# Reshaping a nanobody against a PemK/MazF toxin

The surface this nanobody covers is a patch of beta strands bordered by loops and a short helical turn, with charged side chains set among nonpolar ones. It belongs to a bacterial PemK/MazF family toxin from a type II toxin-antitoxin system. All the structures and changes in binding described here come from computation, not measurement.

Target sequence: MGNPKPVRSEVWLIDFGIAAKVRPALVVSEPYGDEDRALIGVIPHTTSIRGSQYEIQIDLPFLKRKGAFLLQGFVTVPPPYFVKKLGMLSESQMKLIENGLKDWLRL

Starting nanobody: DVQLQESGGGLVQAGGSLRLSCAASGSTFNDLVVGWWRQAPGKEREFVARINGGGLTILADSVKGRFTISIDSAENTLALQMNRLKPEDTAVYYCFAQDWDEYWGQGTQVTVSS

Computed backbone of the complex, before any changes:
Amino acid sequence: MGNPKPVRSEVWLIDFGIAAKVRPALVVSEPYGDEDRALIGVIPHTTSIRGSQYEIQIDLPFLKRKGAFLLQGFVTVPPPYFVKKLGMLSESQMKLIENGLKDWLRL
Amino acid sequence: DVQLQESGGGLVQAGGSLRLSCAASGSTFNDLVVGWWRQAPGKEREFVARINGGGLTILADSVKGRFTISIDSAENTLALQMNRLKPEDTAVYYCFAQDWDEYWGQGTQVTVSS
Repeated sequence: MGNPKPVRSEVWLIDFGIAAKVRPALVVSEPYGDEDRALIGVIPHTTSIRGSQYEIQIDLPFLKRKGAFLLQGFVTVPPPYFVKKLGMLSESQMKLIENGLKDWLRL
Repeated sequence: DVQLQESGGGLVQAGGSLRLSCAASGSTFNDLVVGWWRQAPGKEREFVARINGGGLTILADSVKGRFTISIDSAENTLALQMNRLKPEDTAVYYCFAQDWDEYWGQGTQVTVSS
């Protein structure tokens, strides 16, 4: 069993269960504390580009395939879903994600 | 890059048990989602069980309570313990592993006779 302590801005390979595919996803939530639910907010990566304004394309050397972080795919997952850390986004790359989320959610 | 080799298949009477094993080269099972699919004659390949290094374990409803899936991290092997086998469990069983890519073994035959 691994040590799944994902941190905001990390990209992990995530097992979304049999109904969903195993794919990279970006951690966007803050660490939870003892009184919180053990749930981590993530934005999945997709290679199925449609041209949506909610597809944020970022070239990352640790990803084998080009694609986008699909903001509309936001989901929370518990720690056992995290398989392997792949890398991290820079601060400027995280800003693109954050601005997209703000636009999508009117924040 | 990842290569998978199954073993442990064979002929068994209904009610009996078998233990399938899968060995990997090119990666550790703890870094993958790993499991078993099966294909009976004339049917499509169907999901049996999967496990990942984070502890997430999923079994198909048809095998819950009878099959157990596990990773032996020291030996880097995946196992499927199959108990109370039924004739409908007869199939070729494929070891399966996934990171962003999918990897498949060659399959091992399990035959359950009445």

Numbering is sequential along each chain, not by an antibody scheme.

In the starting model, CDR2 gathers around the target's strand residue D15: R50 forms a salt bridge with it, N52 a hydrogen bond, and L56 lies against it and the helical P80 and Y81. In CDR1, D31 rests on target K84 and V33 on target D15 and V22, while framework F47 covers target I18. CDR3 places Q98 on target V22 and W100 against target P24, H45 and the L63 to R65 loop, where the binder's D101 pairs with K64 and R65. Each variant is made from the best design so far and compared with it.

## 1. G54H + D101Y

G54H + D101Y is expected to be a weaker binder than the starting design, which stays in place. G54 in CDR2 only grazes target M1, P80 and F82, whereas D101 forms salt bridges with target K64 and R65. The variant cannot be placed reliably, so its contacts are unknown. Removing a carboxylate beside a basic loop is a plausible cost, though the histidine may also contribute.

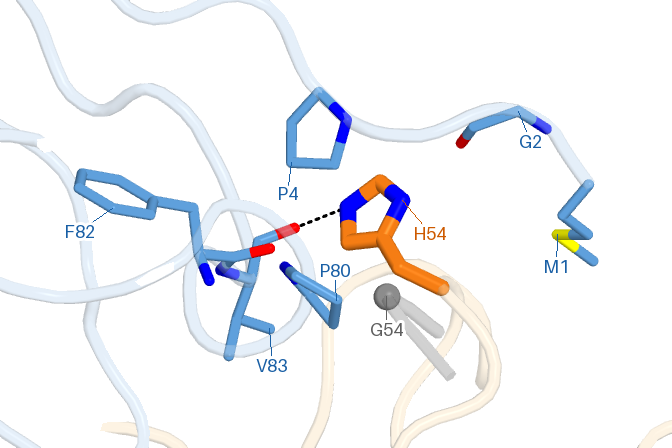
G54H near target M1, P80 and F82, with the old side chain gray, the new one orange and target residues blue. In every panel, a dashed line is a polar contact in that particular model; the text goes by what most predictions agree on, which may be fewer bonds.

## 2. G53N + W100E

The predicted effect of G53N + W100E is positive, and both edits carry forward. Position 53 in CDR2 skims the target's N terminus before and after. E100 gives up the tryptophan's packing against target H45 and R65, but still lies on P24, L63 and K64 and keeps the backbone hydrogen bond to R65. It adds a hydrogen bond to the K64 backbone, and binder Y103 now bonds to K64 too. An acid probably suits this basic loop, although the edits are not tested separately.

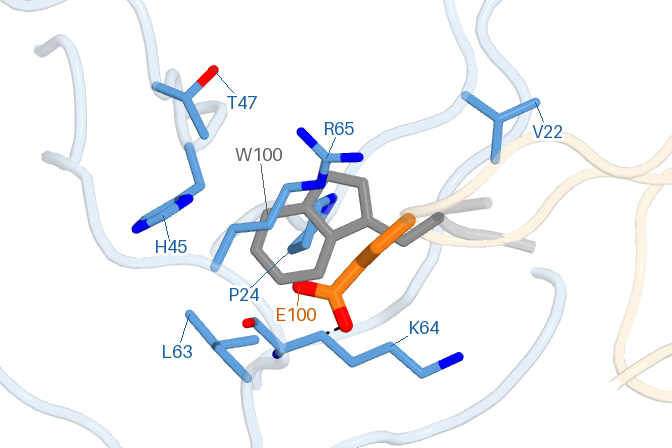
W100E among target P24, H45, L63, K64 and R65.

## 3. N30S + T57I

With N30S + T57I, the predicted effect is about neutral, and neither edit is kept. N30 in CDR1 brushes target M1 and V83, and serine brushes only V83. Position 57 in CDR2 makes no lasting contact as either residue, which fits the lack of change.

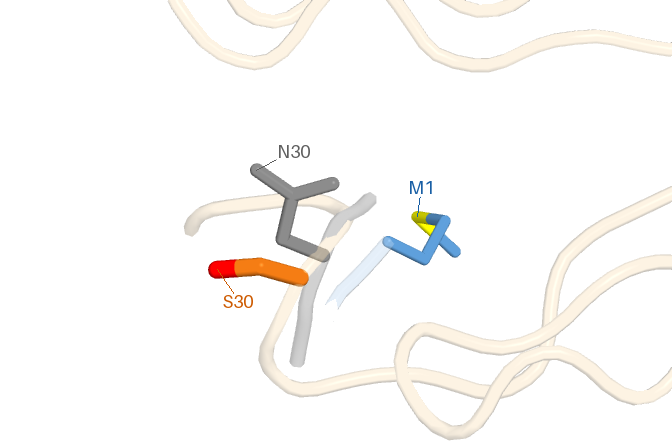
N30S shown with target M1.

## 4. N52I + N53W

N52I + N53W is expected to be a much weaker binder and is dropped. N52 hydrogen-bonds to target D15 and the P80 backbone; the isoleucine side chain can do neither and hardly reaches D15. W53 settles against P80, but binder L56 loses target Y81 and binder I58 loses target G17. Lost polar contacts and added bulk may together unseat CDR2.

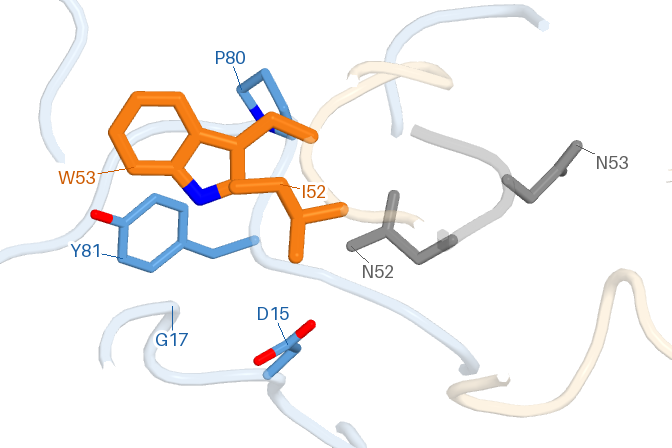
N52I + N53W near target D15, G17, P80 and Y81, with the old binder superimposed on the new pose.

## 5. D31T + R50E

For D31T + R50E the predicted effect is strongly negative, so the best design so far stands. Before the edits, D31 forms a salt bridge with target K84, while R50 forms one with target D15 and hydrogen-bonds to the G17 backbone. No dependable pose emerges afterward. Threonine removes a complementary charge, and glutamate would set an acid beside D15, so either could be responsible.

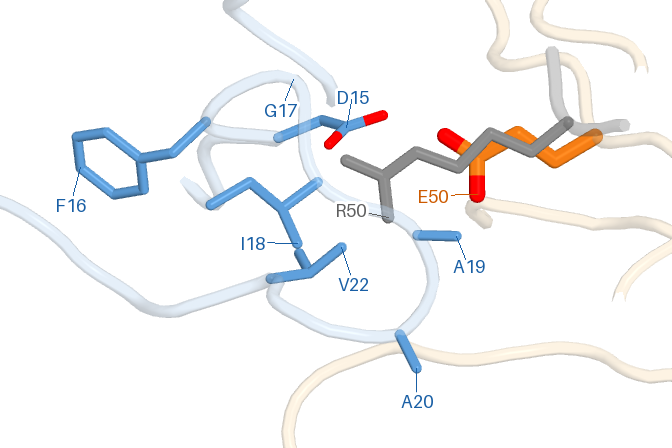
R50E beside target D15, G17 and I18.

## 6. F29L + N53G

F29L + N53G is expected to be a stronger binder and becomes the best design so far. Neither residue at CDR1 position 29 holds a contact with the target, and restoring G53 merely removes a glancing touch on target M1. The contacts do not explain this gain.

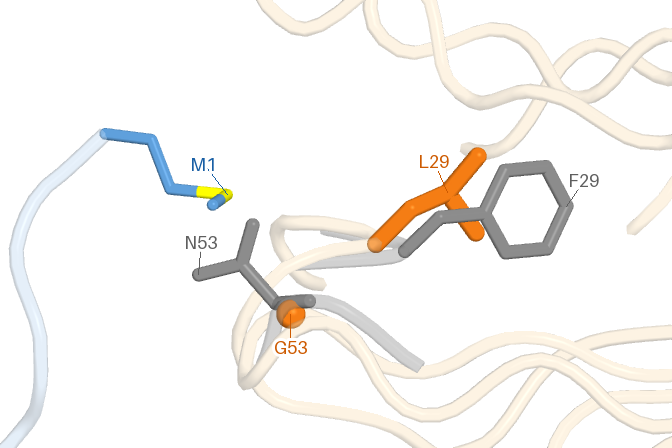
F29L + N53G shown with target M1.

## 7. D31W + G54M + E100W

D31W + G54M + E100W has a large negative predicted effect and is set aside. W31 still lies against target K84 but cannot form the salt bridge. M54 reaches target N3 and P4, where glycine only grazed P80 and F82. W100 regains its broad packing but loses the hydrogen bond to the target's K64 backbone. Binder Y103 also lets go of K64, and binder N52 and L56 lose packing on target V83 and D15, respectively. The added nonpolar bulk apparently fails to repay these losses.

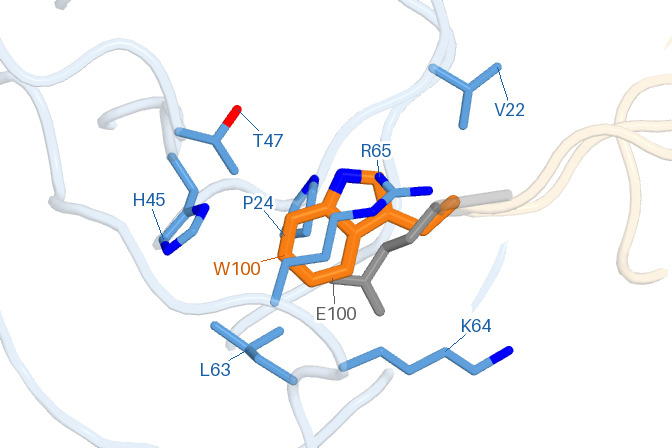
E100W among target P24, H45, L63, K64 and R65.

## 8. L32A + N52F + Q98E

L32A + N52F + Q98E is expected to give a far weaker binder, and none of its edits is kept. Position 32 in CDR1 stays at the fringe of target V83, and E98 keeps the contact with target V22 while adding a hydrogen bond to its backbone. F52 lies on target D15 and Y81 without asparagine's hydrogen bond to D15. Nearby, binder R50 gains packing on target I18 but loses its bond to G17, while binder L56 and I58 come away from D15 and G17. Covering a carboxylate with a nonpolar ring is a likely penalty, though it is not isolated here.

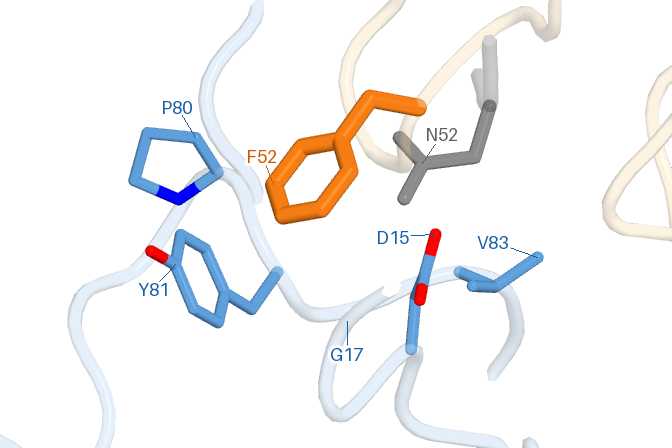
N52F near target D15, Y81 and V83.

## 9. V33L + L56S + Y103W

The predicted effect of V33L + L56S + Y103W is strongly negative, and the variant is discarded. All three original residues engage the target: V33 sits on D15 and V22, L56 sits on D15 and Y81, and Y103 hydrogen-bonds to K64. The new complex is too uncertain to read. Crowding at 33, reduced packing at 56 and the missing hydroxyl at 103 are all possible causes.

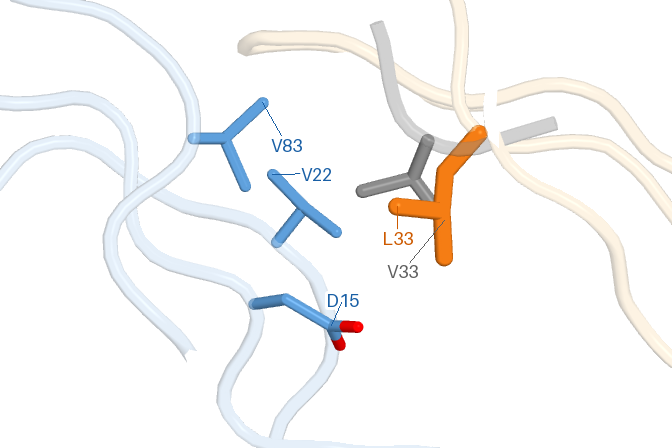
V33L beside target D15, V22 and V83.

## 10. G54M + E100I

G54M + E100I is expected to be a much weaker binder and goes no further. G54 lies just within reach of target P80 and F82, and E100 combines packing with hydrogen bonds at the target's basic loop. Without a reliable pose, I can only infer that isoleucine lacks the polarity this loop favors, or that methionine fits poorly at 54.

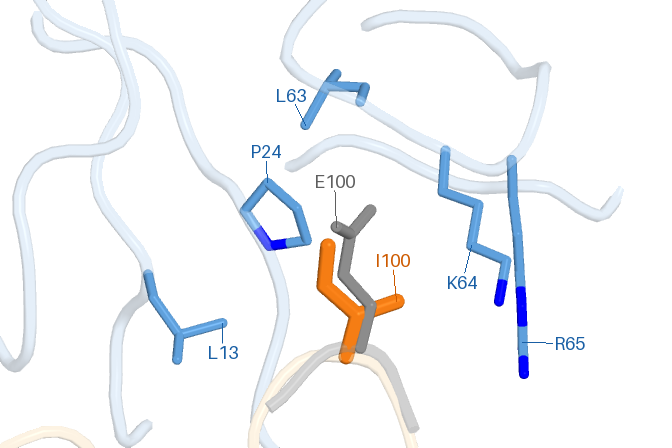
E100I near target P24, L63, K64 and R65.

## 11. L32M + N52T + E102S

L32M + N52T + E102S has a positive predicted effect, and all three edits join the best design so far. M32, like leucine, only grazes target V83, and CDR3 position 102 stays clear of the target. T52 keeps the hydrogen bond to target D15 and packs against D15 and Y81 in place of V83.

The neighbors adjust as well. Framework W37 meets target I18, and binder G53 makes a backbone-to-backbone hydrogen bond with target P80, while R50 loses its bond to target G17, L56 leaves target D15 and I58 leaves G17. A compact polar residue at 52 may let CDR2 seat more favorably, but the gain belongs to the edits as a set.

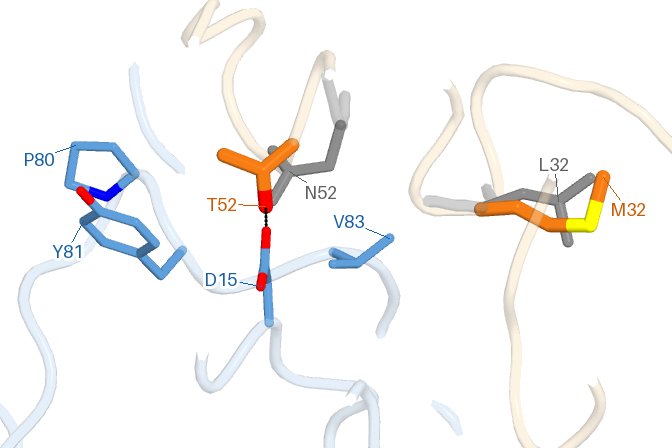
L32M + N52T with target D15, P80, Y81 and V83.

## 12. D31S + Y103L

With D31S + Y103L, the nanobody is expected to be a weaker binder, so D31 and Y103 stay. S31 loses the salt bridge and only skims target L13, V83 and K84. L103 loses the hydrogen bond to target K64 and finds no other steady partner. Binder E100 gains a backbone hydrogen bond to target R65 but slips off L63. The lost polar contacts with the lysines probably account for the decline.

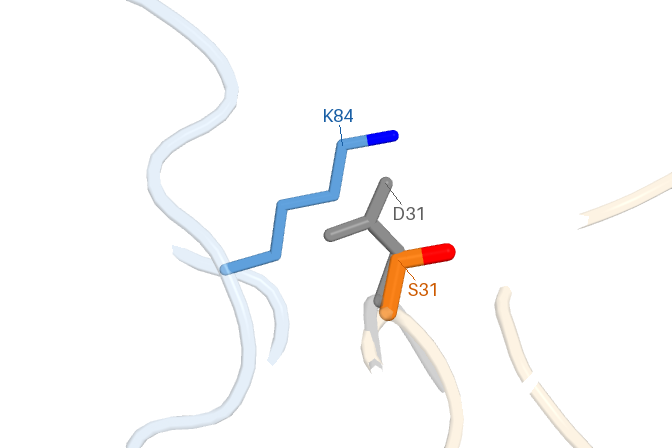
D31S beside target K84.

## 13. D31Q + R50H + I58M

For D31Q + R50H + I58M, the predicted effect is large and negative, and nothing carries forward. In the best design so far, D31 pairs with target K84, R50 pairs with target D15, and I58 now rests on target Y81. The variant has no trustworthy pose. Glutamine is neutral, and histidine is shorter than arginine and mostly uncharged, so the same charge pairs are probably lost as in variant 5.

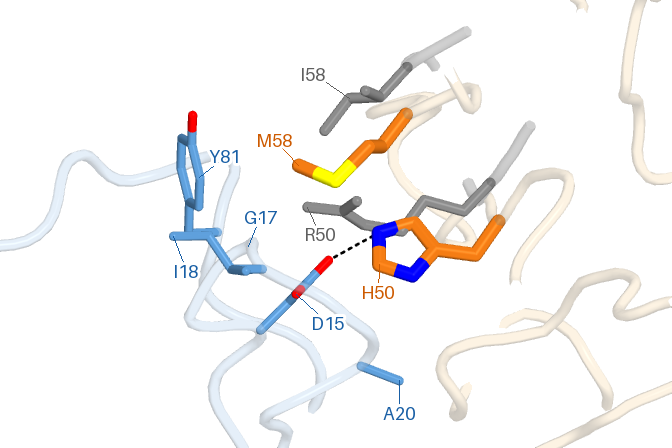
R50H + I58M near target D15, G17, I18 and Y81.

## 14. D31E + T52Y

D31E + T52Y is expected to be a far weaker binder and is not adopted. E31 preserves both the packing and the salt bridge with target K84. Y52 still lies on target D15 and Y81, but the hydrogen bond to D15 is gone, and binder W37 loses target I18. Suspicion falls mainly on the tyrosine, which echoes F52, although a cost from the longer acid cannot be excluded.

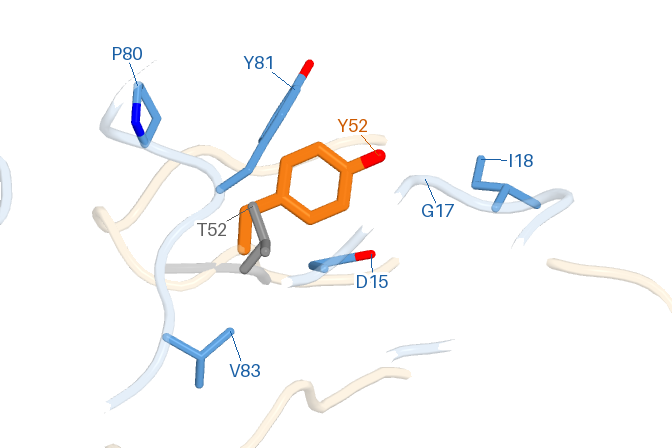
T52Y among target D15, I18, P80 and Y81.

## 15. G53V + D99F

The predicted effect of G53V + D99F is sharply negative, leaving the best design so far unchanged. There, the G53 backbone bonds to that of target P80, and D99 in CDR3 forms a salt bridge with target K64. The variant's placement is unresolved. Phenylalanine cannot supply the charge, and a branched valine might obstruct the close approach of the backbones.

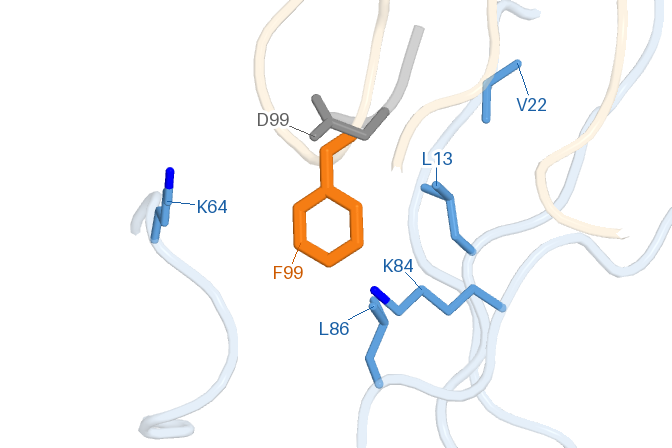
D99F with target L13, V22, K64 and K84.

## 16. L56I + E100I

L56I + E100I is expected to be a much weaker binder, and neither edit is retained. I56 covers target P80 and Y81 as leucine does. I100 keeps target P24 and makes a backbone hydrogen bond to R65, but loses the packing on L63 and K64 and the bond to the K64 backbone. Farther away, binder D31 loses its salt bridge, W37 leaves target I18, and G53 loses its bond to target P80. Together with variant 10, this suggests that isoleucine suits position 100 poorly, though it is never tried alone.

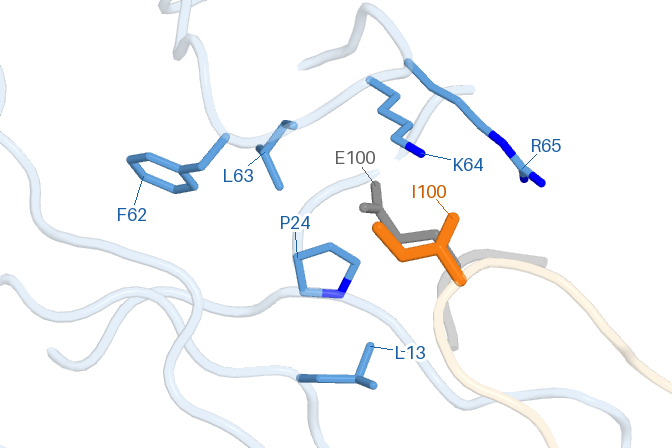
E100I beside target P24, F62, L63, K64 and R65.

## The resulting design

The overall best is variant 11, which is expected to be a far stronger binder than the starting nanobody and has a confidently modelled interface. It carries F29L + L32M + N52T + W100E + E102S, with position 53 back at glycine.

Final sequence: DVQLQESGGGLVQAGGSLRLSCAASGSTLNDMVVGWWRQAPGKEREFVARITGGGLTILADSVKGRFTISIDSAENTLALQMNRLKPEDTAVYYCFAQDEDSYWGQGTQVTVSS

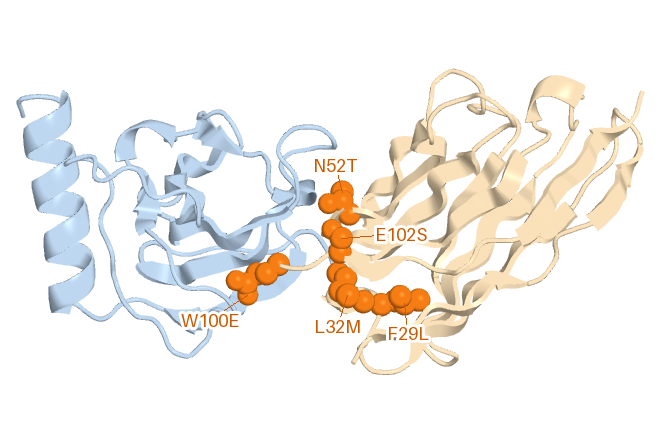
The whole final complex, with the target pale blue, the binder pale orange and side chains that differ from the start as orange spheres.

## What this target wants from a binder

The predictions favor matched charges across the site: an acid at binder position 31 for target K84, arginine at 50 for target D15, and an acidic CDR3 run of D99, E100 and D101 along the target's K64 and R65 loop, supported by a hydrogen bond from Y103. In CDR2 they favor a small hydrogen-bonding side chain at 52, threonine or asparagine, facing target D15, and the best design has glycine at 53 against the P80 backbone. Packing completes the modelled interface, with V33 and Q98 on target V22, W37 and F47 on target I18, and L56 and I58 on target Y81.

Because the edits come in groups, the cautions are inferences. The predictions argue against nonpolar or aromatic residues at 52, against isoleucine or a return to tryptophan at 100, and against removing or reversing the paired charges. Above all, they disfavor trading a salt bridge or hydrogen bond for more nonpolar bulk.